# Mutating a minibinder against Clostridia shikimate kinase

A phenylalanine near the start of a helix, flanked by a proline and a tyrosine, marks this site on shikimate kinase from Clostridia. The starting design, a helical minibinder of 72 residues, lay across it. All structures and binding effects described here were computed, and none was measured.

Target sequence: MKNKNIVLTGFMGTGKTTAGKIIAGELSMEFIDTDKEIEKRAEESIQELFEHYGEEYFRDLEEEIVEAVSSRENAVIATGGGVILRDKNVKHLKKNGVIFLLTADFQEILKRLDNCNTRPLLKKGKDELLKLMEMRNERYIKTADFIVETTGKTPFYVAREIIDIFKRIV

Starting binder sequence: QDLDNMTIAELAAQLDDEDLRIAARIIRAFGKQYAEEARRAKSPRETAELGREFVEFVHELLTAMIEYNRQQ

Computed backbone of the complex, before any changes:
Amino acid sequence: MKNKNIVLTGFMGTGKTTAGKIIAGELSMEFIDTDKEIEKRAEESIQELFEHYGEEYFRDLEEEIVEAVSSRENAVIATGGGVILRDKNVKHLKKNGVIFLLTADFQEILKRLDNCNTRPLLKKGKDELLKLMEMRNERYIKTADFIVETTGKTPFYVAREIIDIFKRIV
Amino acid sequence: QDLDNMTIAELAAQLDDEDLRIAARIIRAFGKQYAEEARRAKSPRETAELGREFVEFVHELLTAMIEYNRQQ
Repeated sequence: MKNKNIVLTGFMGTGKTTAGKIIAGELSMEFIDTDKEIEKRAEESIQELFEHYGEEYFRDLEEEIVEAVSSRENAVIATGGGVILRDKNVKHLKKNGVIFLLTADFQEILKRLDNCNTRPLLKKGKDELLKLMEMRNERYIKTADFIVETTGKTPFYVAREIIDIFKRIV
Repeated sequence: QDLDNMTIAELAAQLDDEDLRIAARIIRAFGKQYAEEARRAKSPRETAELGREFVEFVHELLTAMIEYNRQQ
């Protein structure tokens, strides 16, 4: 199964993008970030899309992008945090991909997000962020093929762990 | 040692030849992707952001590899 996709899910701050780029580089796979693809398609930032058109419009566009990218082969797909909210997205991603959920302790997520500092959710406060993470947690777990804990691990270690699992199942 | 404050050159100096080859391959792959994105950029601000993201990724990669080696 050399043409299966690797799909990374998880809440923001779990290191999907960095680990995903490392995996893609090591396995000679294409790296795709669904949020970046949405911004390219819309020619607007995700923040602008939410402000101008609202969440439902964004989710509809996200669904279109997920369908398109999931048809690729030999790709590492880092998904936006809300991708798992629609069953249709999960169905598309699982058709030709293996879903790895990246998890981390909430305090570690907060620490990592302080280093990024451009995410809209940080402006809402820590209690709202925790509530969002908890609301989505069941769906993340339910939709994953494998769960990878990232707390205390470097993105390089996480990437190697995912590669090892992926090679065993293909 | 505080790796966050090191330059990319200082980080690279801590890696052996095999690790540097791995890093170079990964960096080349994303250099191509960043170059394609930069050609599509609609503003100097977007181009600058892409460049900053690429440099940040290189720094993160080298840091992660050094820390990984320390755990081995």

Binder helix 3 met that phenylalanine, target F156, through A64, M65 and Y68. Binder I26, F30, F57 and L61 covered a neighbouring target helix around K21 and I22, and binder Q33 reached the target strand at F31. Each round mutated the working design, meaning the best so far, and was compared with it. Mutations always refer to the binder.

## 1. R25Y + F30Q + Y34W + A64Y

Following R25Y + F30Q + Y34W + A64Y, predicted binding was far worse, and the variant could not be placed reliably. Binder R25 and Y34 had contributed little contact, but F30 had packed against target K21 and F31, and A64 had sat close to T154 and F156. Losing the ring at 30 or crowding position 64 could each have been responsible. The starting design was retained.

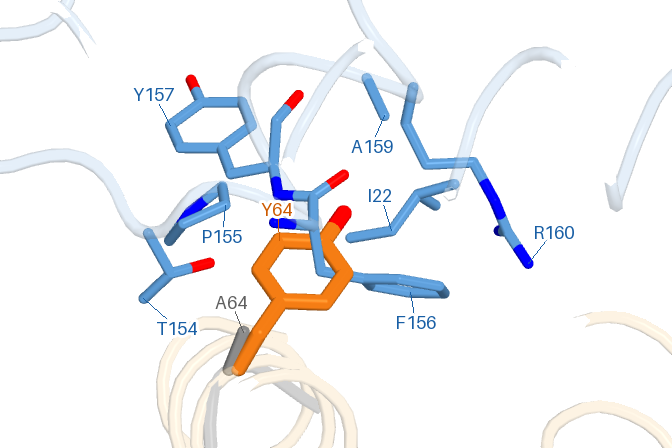
A64Y overlaid on the earlier pose near target T154, P155 and F156, with the old side chain gray, the new one orange and target residues blue. Only one of the repeated predictions is pictured each time, with dashes for its possible hydrogen bonds; the text goes by what most predictions agree on, which may be fewer bonds.

## 2. E60S + Y68L

With E60S + Y68L, the binder was predicted to hold the target far less firmly, and no dependable pose emerged. Binder E60 had hydrogen-bonded to target T18, while Y68 had rested on F156 and Y157. Serine may have been too short for the first role, and leucine lacks a flat ring for the second. The pair was dropped.

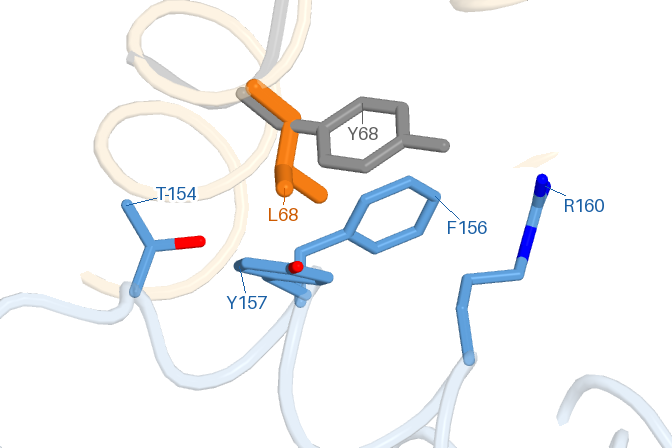
Y68L superimposed on the earlier pose, beside target F156, Y157 and R160.

## 3. A64V + Y68F

A64V + Y68F yielded a binder with a far weaker predicted grip and an uncertain position on the target. Valine added a branch where binder A64 had approached target T154 and F156 closely. Phenylalanine preserved the ring at 68 but removed its hydroxyl. Crowding was a plausible cause, although the hydroxyl may also have mattered. Neither mutation was kept.

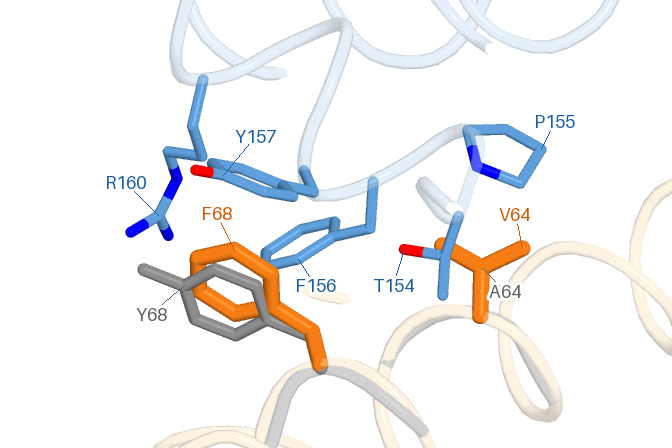
Y68F and A64V laid onto the earlier pose, with target T154, F156 and Y157.

## 4. F30L + F57L

When F30L + F57L was introduced, the binder became a far looser partner in the prediction, with no trustworthy pose. Binder F30 had covered target K21 and F31, and F57 had covered K21 and I22. Aromatic rings offer a broad face to the hydrocarbon stem of a lysine, and the smaller leucines probably covered it less well. The phenylalanines stayed.

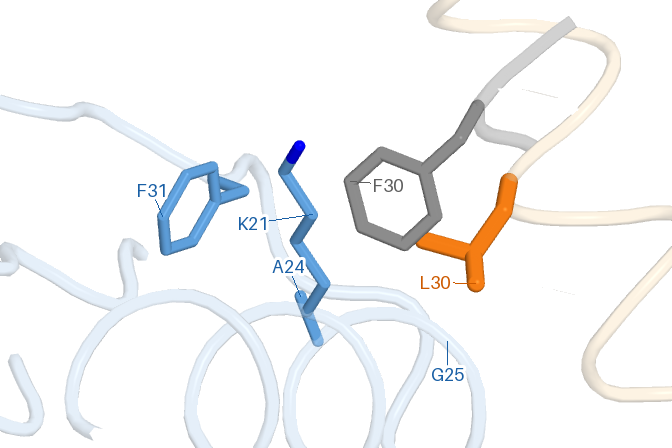
F30L next to target K21, G25 and F31.

## 5. E53D + A64S

E53D + A64S made predicted binding stronger. Binder A64 had hydrogen-bonded to target T154 through its backbone and packed on F156. Serine used its side chain to bond with T154 and the backbone of F156, and it packed against P155. A small hydroxyl suits a spot like this, where a loop enters a helix and backbone groups lack partners.

The shorter D53 gave up the salt bridge to target K36, while binder E60 gained packing against T18. The new contacts pointed to serine as the source of the gain, though it was not tested alone. This variant became the working design.

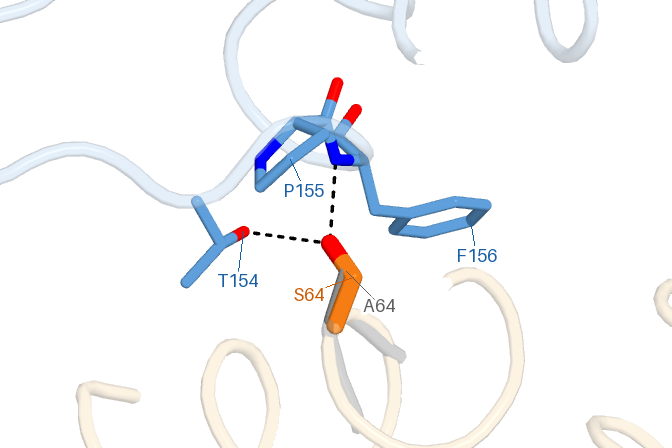
A64S beside target T154, P155 and F156.

## 6. E60D + S64A + E67A + Q71K

The computed verdict on E60D + S64A + E67A + Q71K was a large loss in affinity, with no settled pose. Alanine removed the hydroxyl that bonded to target T154 and F156, and aspartate shortened the binder's reach toward T18. Binder E67 and Q71 had only grazed the target. Since the starting design had docked with alanine at 64, that reversal alone seemed unlikely to explain the collapse. The set was discarded.

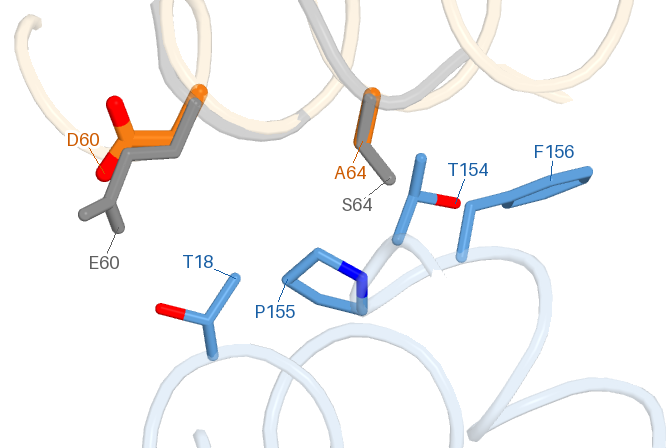
S64A and E60D with target T18, T154, P155 and F156.

## 7. M65Y

Following M65Y, the target was predicted to be bound less well. Tyrosine packed on target F156, as methionine had. Around it, binder L61 gained contact with F156 and binder I22 lost it. The rigid ring may have fitted this shared surface less comfortably than a flexible chain, so methionine was retained.

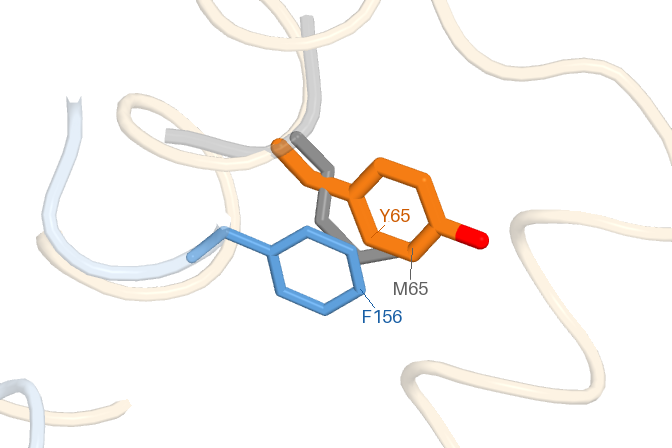
M65Y against target F156.

## 8. F30W + F57A + S64L + E67L

With F30W + F57A + S64L + E67L, the modelled hold on the target was far weaker, and the binder found no convincing placement. Alanine stripped away the ring covering target K21 and I22, and tryptophan enlarged the one beside F31. Leucine at 64 could not reproduce serine's side-chain hydrogen bonds, while position 67 had been peripheral. The damage could not be assigned to one mutation, and none was carried forward.

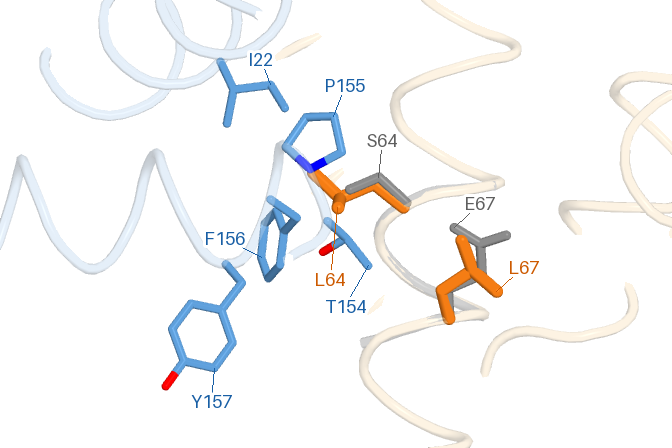
S64L and E67L overlaid on the earlier pose, near target T154, P155 and F156.

## 9. L61F + Y68E

L61F + Y68E gave a binder expected to grip less firmly. Binder F61 kept leucine's contact with target I22 and also reached F156. E68 hydrogen-bonded to T154 and still touched Y157, but no longer packed on F156. Meanwhile, binder S64 lost its bond to T154, and E60 its packing on T18. The new contacts apparently did not make up for those displaced, and the working design stood.

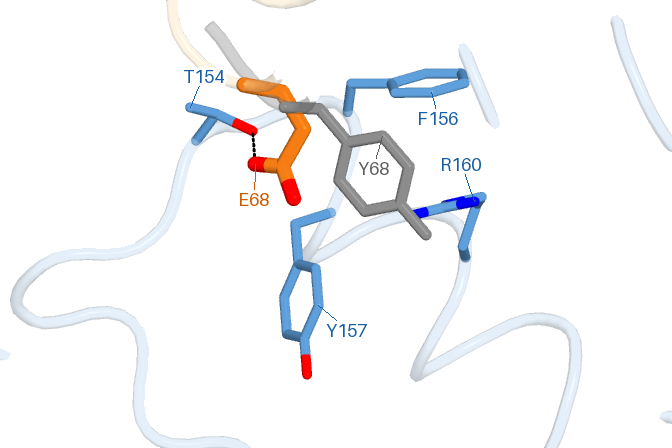
Y68E among target T154, F156, Y157 and R160.

## 10. Q33W

Once Q33W was built in, the binder was a looser predicted partner. Glutamine had packed on target F31 and hydrogen-bonded to its backbone, whereas tryptophan only brushed E30 and F31. Binder I26 also lost contact with target I22. New polar links, from binder Y34 to target K21 and binder E37 to target K40, evidently did not compensate. Glutamine stayed.

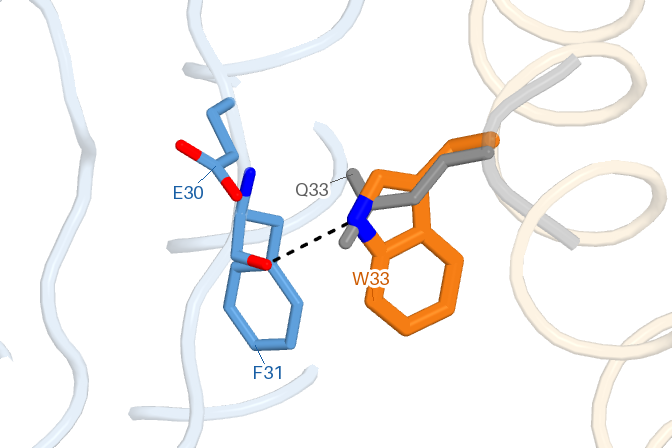
Q33W beside target E30 and F31.

## 11. I22H

I22H strengthened computed binding. The binder's isoleucine had packed on target F156. Histidine kept that contact while also packing against and hydrogen-bonding to target E26, and binder Y68 gained a hydrogen bond to R160. A ring with polar nitrogens seemed well suited to this boundary between an aromatic and an acidic residue. The mutation joined the working design.

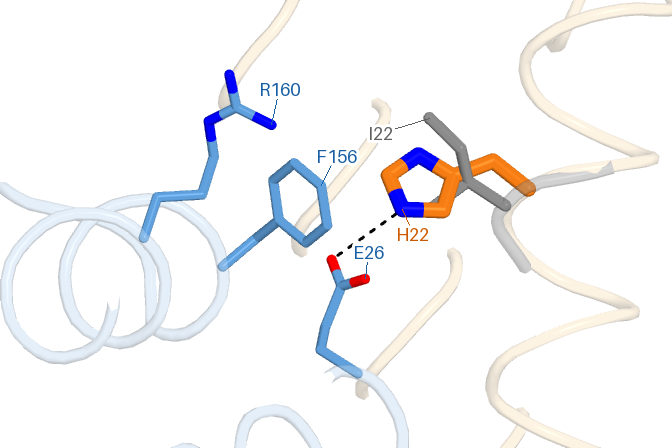
I22H with target E26, F156 and R160.

## 12. L61Y + S64N

For L61Y + S64N, the prediction was a large drop in affinity and no credible pose. Tyrosine put a larger, polar-tipped group where binder L61 had met target I22. Asparagine can form hydrogen bonds, but it may have been too big for serine's place against T154, P155 and F156. Both mutations were set aside.

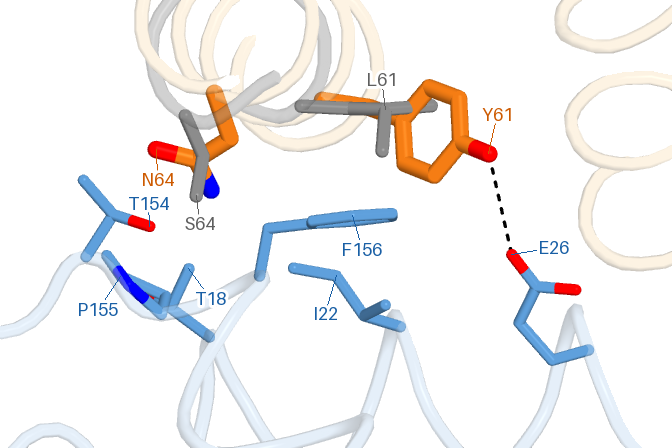
S64N and L61Y near target I22, T154, P155 and F156.

## 13. A29G + F30Y + K42A + Q71M

Following A29G + F30Y + K42A + Q71M, predicted binding improved. Binder Y30 preserved the aromatic packing on target K21 and F31, while G29 retained little of alanine's contact with G25. Position 42 had no steady contact just before or after the change, and M71 lost glutamine's hydrogen bond to the backbone of target G152.

Binder S64 added a backbone hydrogen bond to T154, perhaps reflecting a small shift in seating. The contacts at the mutated positions did not explain the gain. The whole set entered the working design.

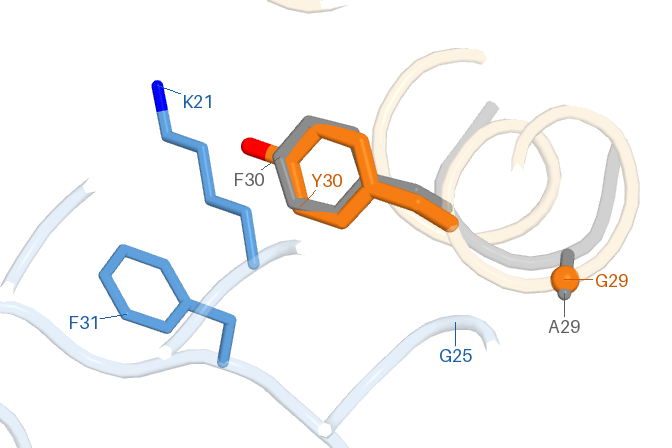
F30Y and A29G beside target K21, G25 and F31.

## 14. E36R + E60Q

With E36R + E60Q, the binder was predicted to hold the target about as firmly as before. Position 36 made no lasting contact with either charge. Binder Q60 kept the hydrogen bond to target T18 and packed against it, suggesting that reach and polarity mattered more there than negative charge. The working design was left unchanged.

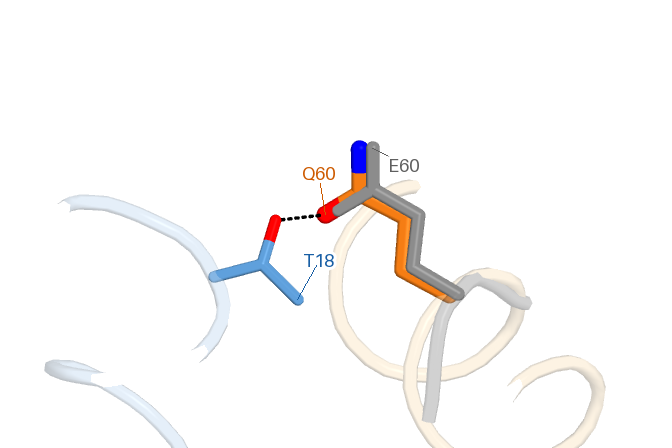
E60Q next to target T18.

## 15. H22D + G29H + D53W + S64H

H22D + G29H + D53W + S64H produced a far weaker modelled grip, and the pose became unreliable. Aspartate placed a negative charge where binder H22 had bonded to the acidic target E26. Histidine at 64 put a ring into serine's close fit against T154 and F156, and positions 29 and 53 gained bulk near G25 and K21. Repulsion or crowding could have accounted for the result. The variant was dropped.

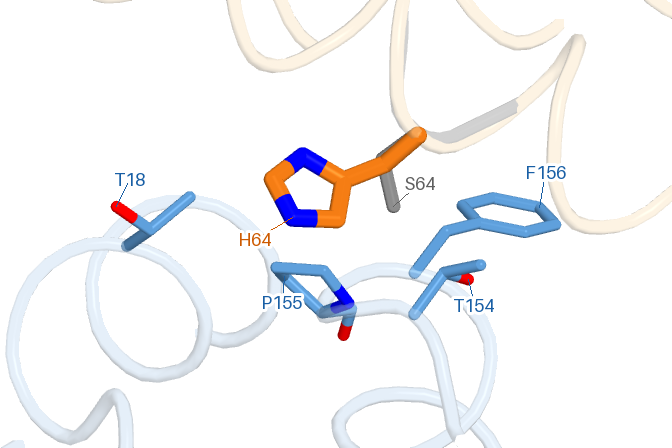
S64H superimposed on the earlier pose, with target T154, P155 and F156.

## 16. Q33L

When Q33L was introduced, the binder became a looser partner by prediction. Leucine packed on target E30 and F31 but could not form glutamine's hydrogen bond to the F31 backbone. Tryptophan had lost the same bond, which supported the inference that this strand needed a well-placed polar partner. Glutamine was kept.

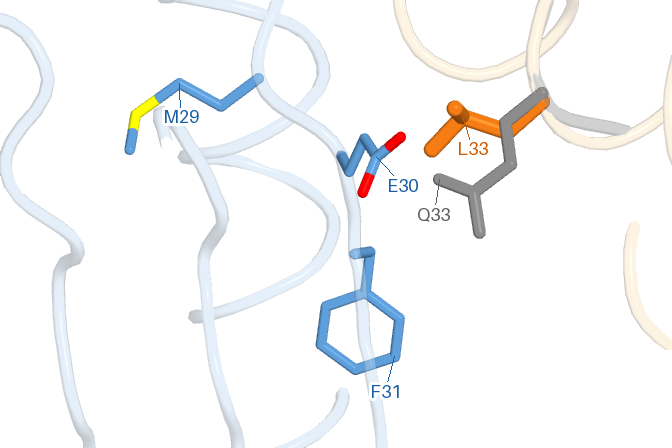
Q33L beside target M29, E30 and F31.

## The final design and what the target wants

The best design came from round 13 and carried I22H + A29G + F30Y + K42A + E53D + A64S + Q71M. It was predicted to bind far better than the starting design, with a confidently modelled interface.

Final binder sequence: QDLDNMTIAELAAQLDDEDLRHAARIIRGYGKQYAEEARRAASPRETAELGRDFVEFVHELLTSMIEYNRMQ

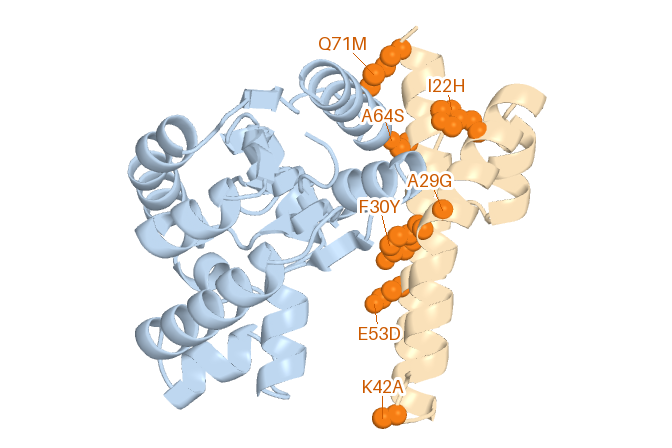
The final complex, with the target pale blue, the binder pale orange and side chains that differ from the start as orange spheres.

Around target F156, the predictions favored histidine at binder position 22, where it could also bond to E26, along with methionine at 65 and tyrosine at 68. At 64 they favored a small side chain, preferably serine, to meet T154 and the F156 backbone. Along target K21, I22 and F31, the preferred designs kept phenylalanine or tyrosine at binder 30, phenylalanine at 57, and aliphatic residues at 26 and 61. They also kept glutamine at 33 for the F31 backbone, while either glutamate or glutamine at 60 served T18.

The predictions argued against hydrophobic replacements at 33 and tyrosine at 65. Anything larger than serine at 64, shorter side chains at 60, and loss of the rings at 30, 57 or 68 also accompanied weaker predicted binding, although these were only tried alongside other mutations.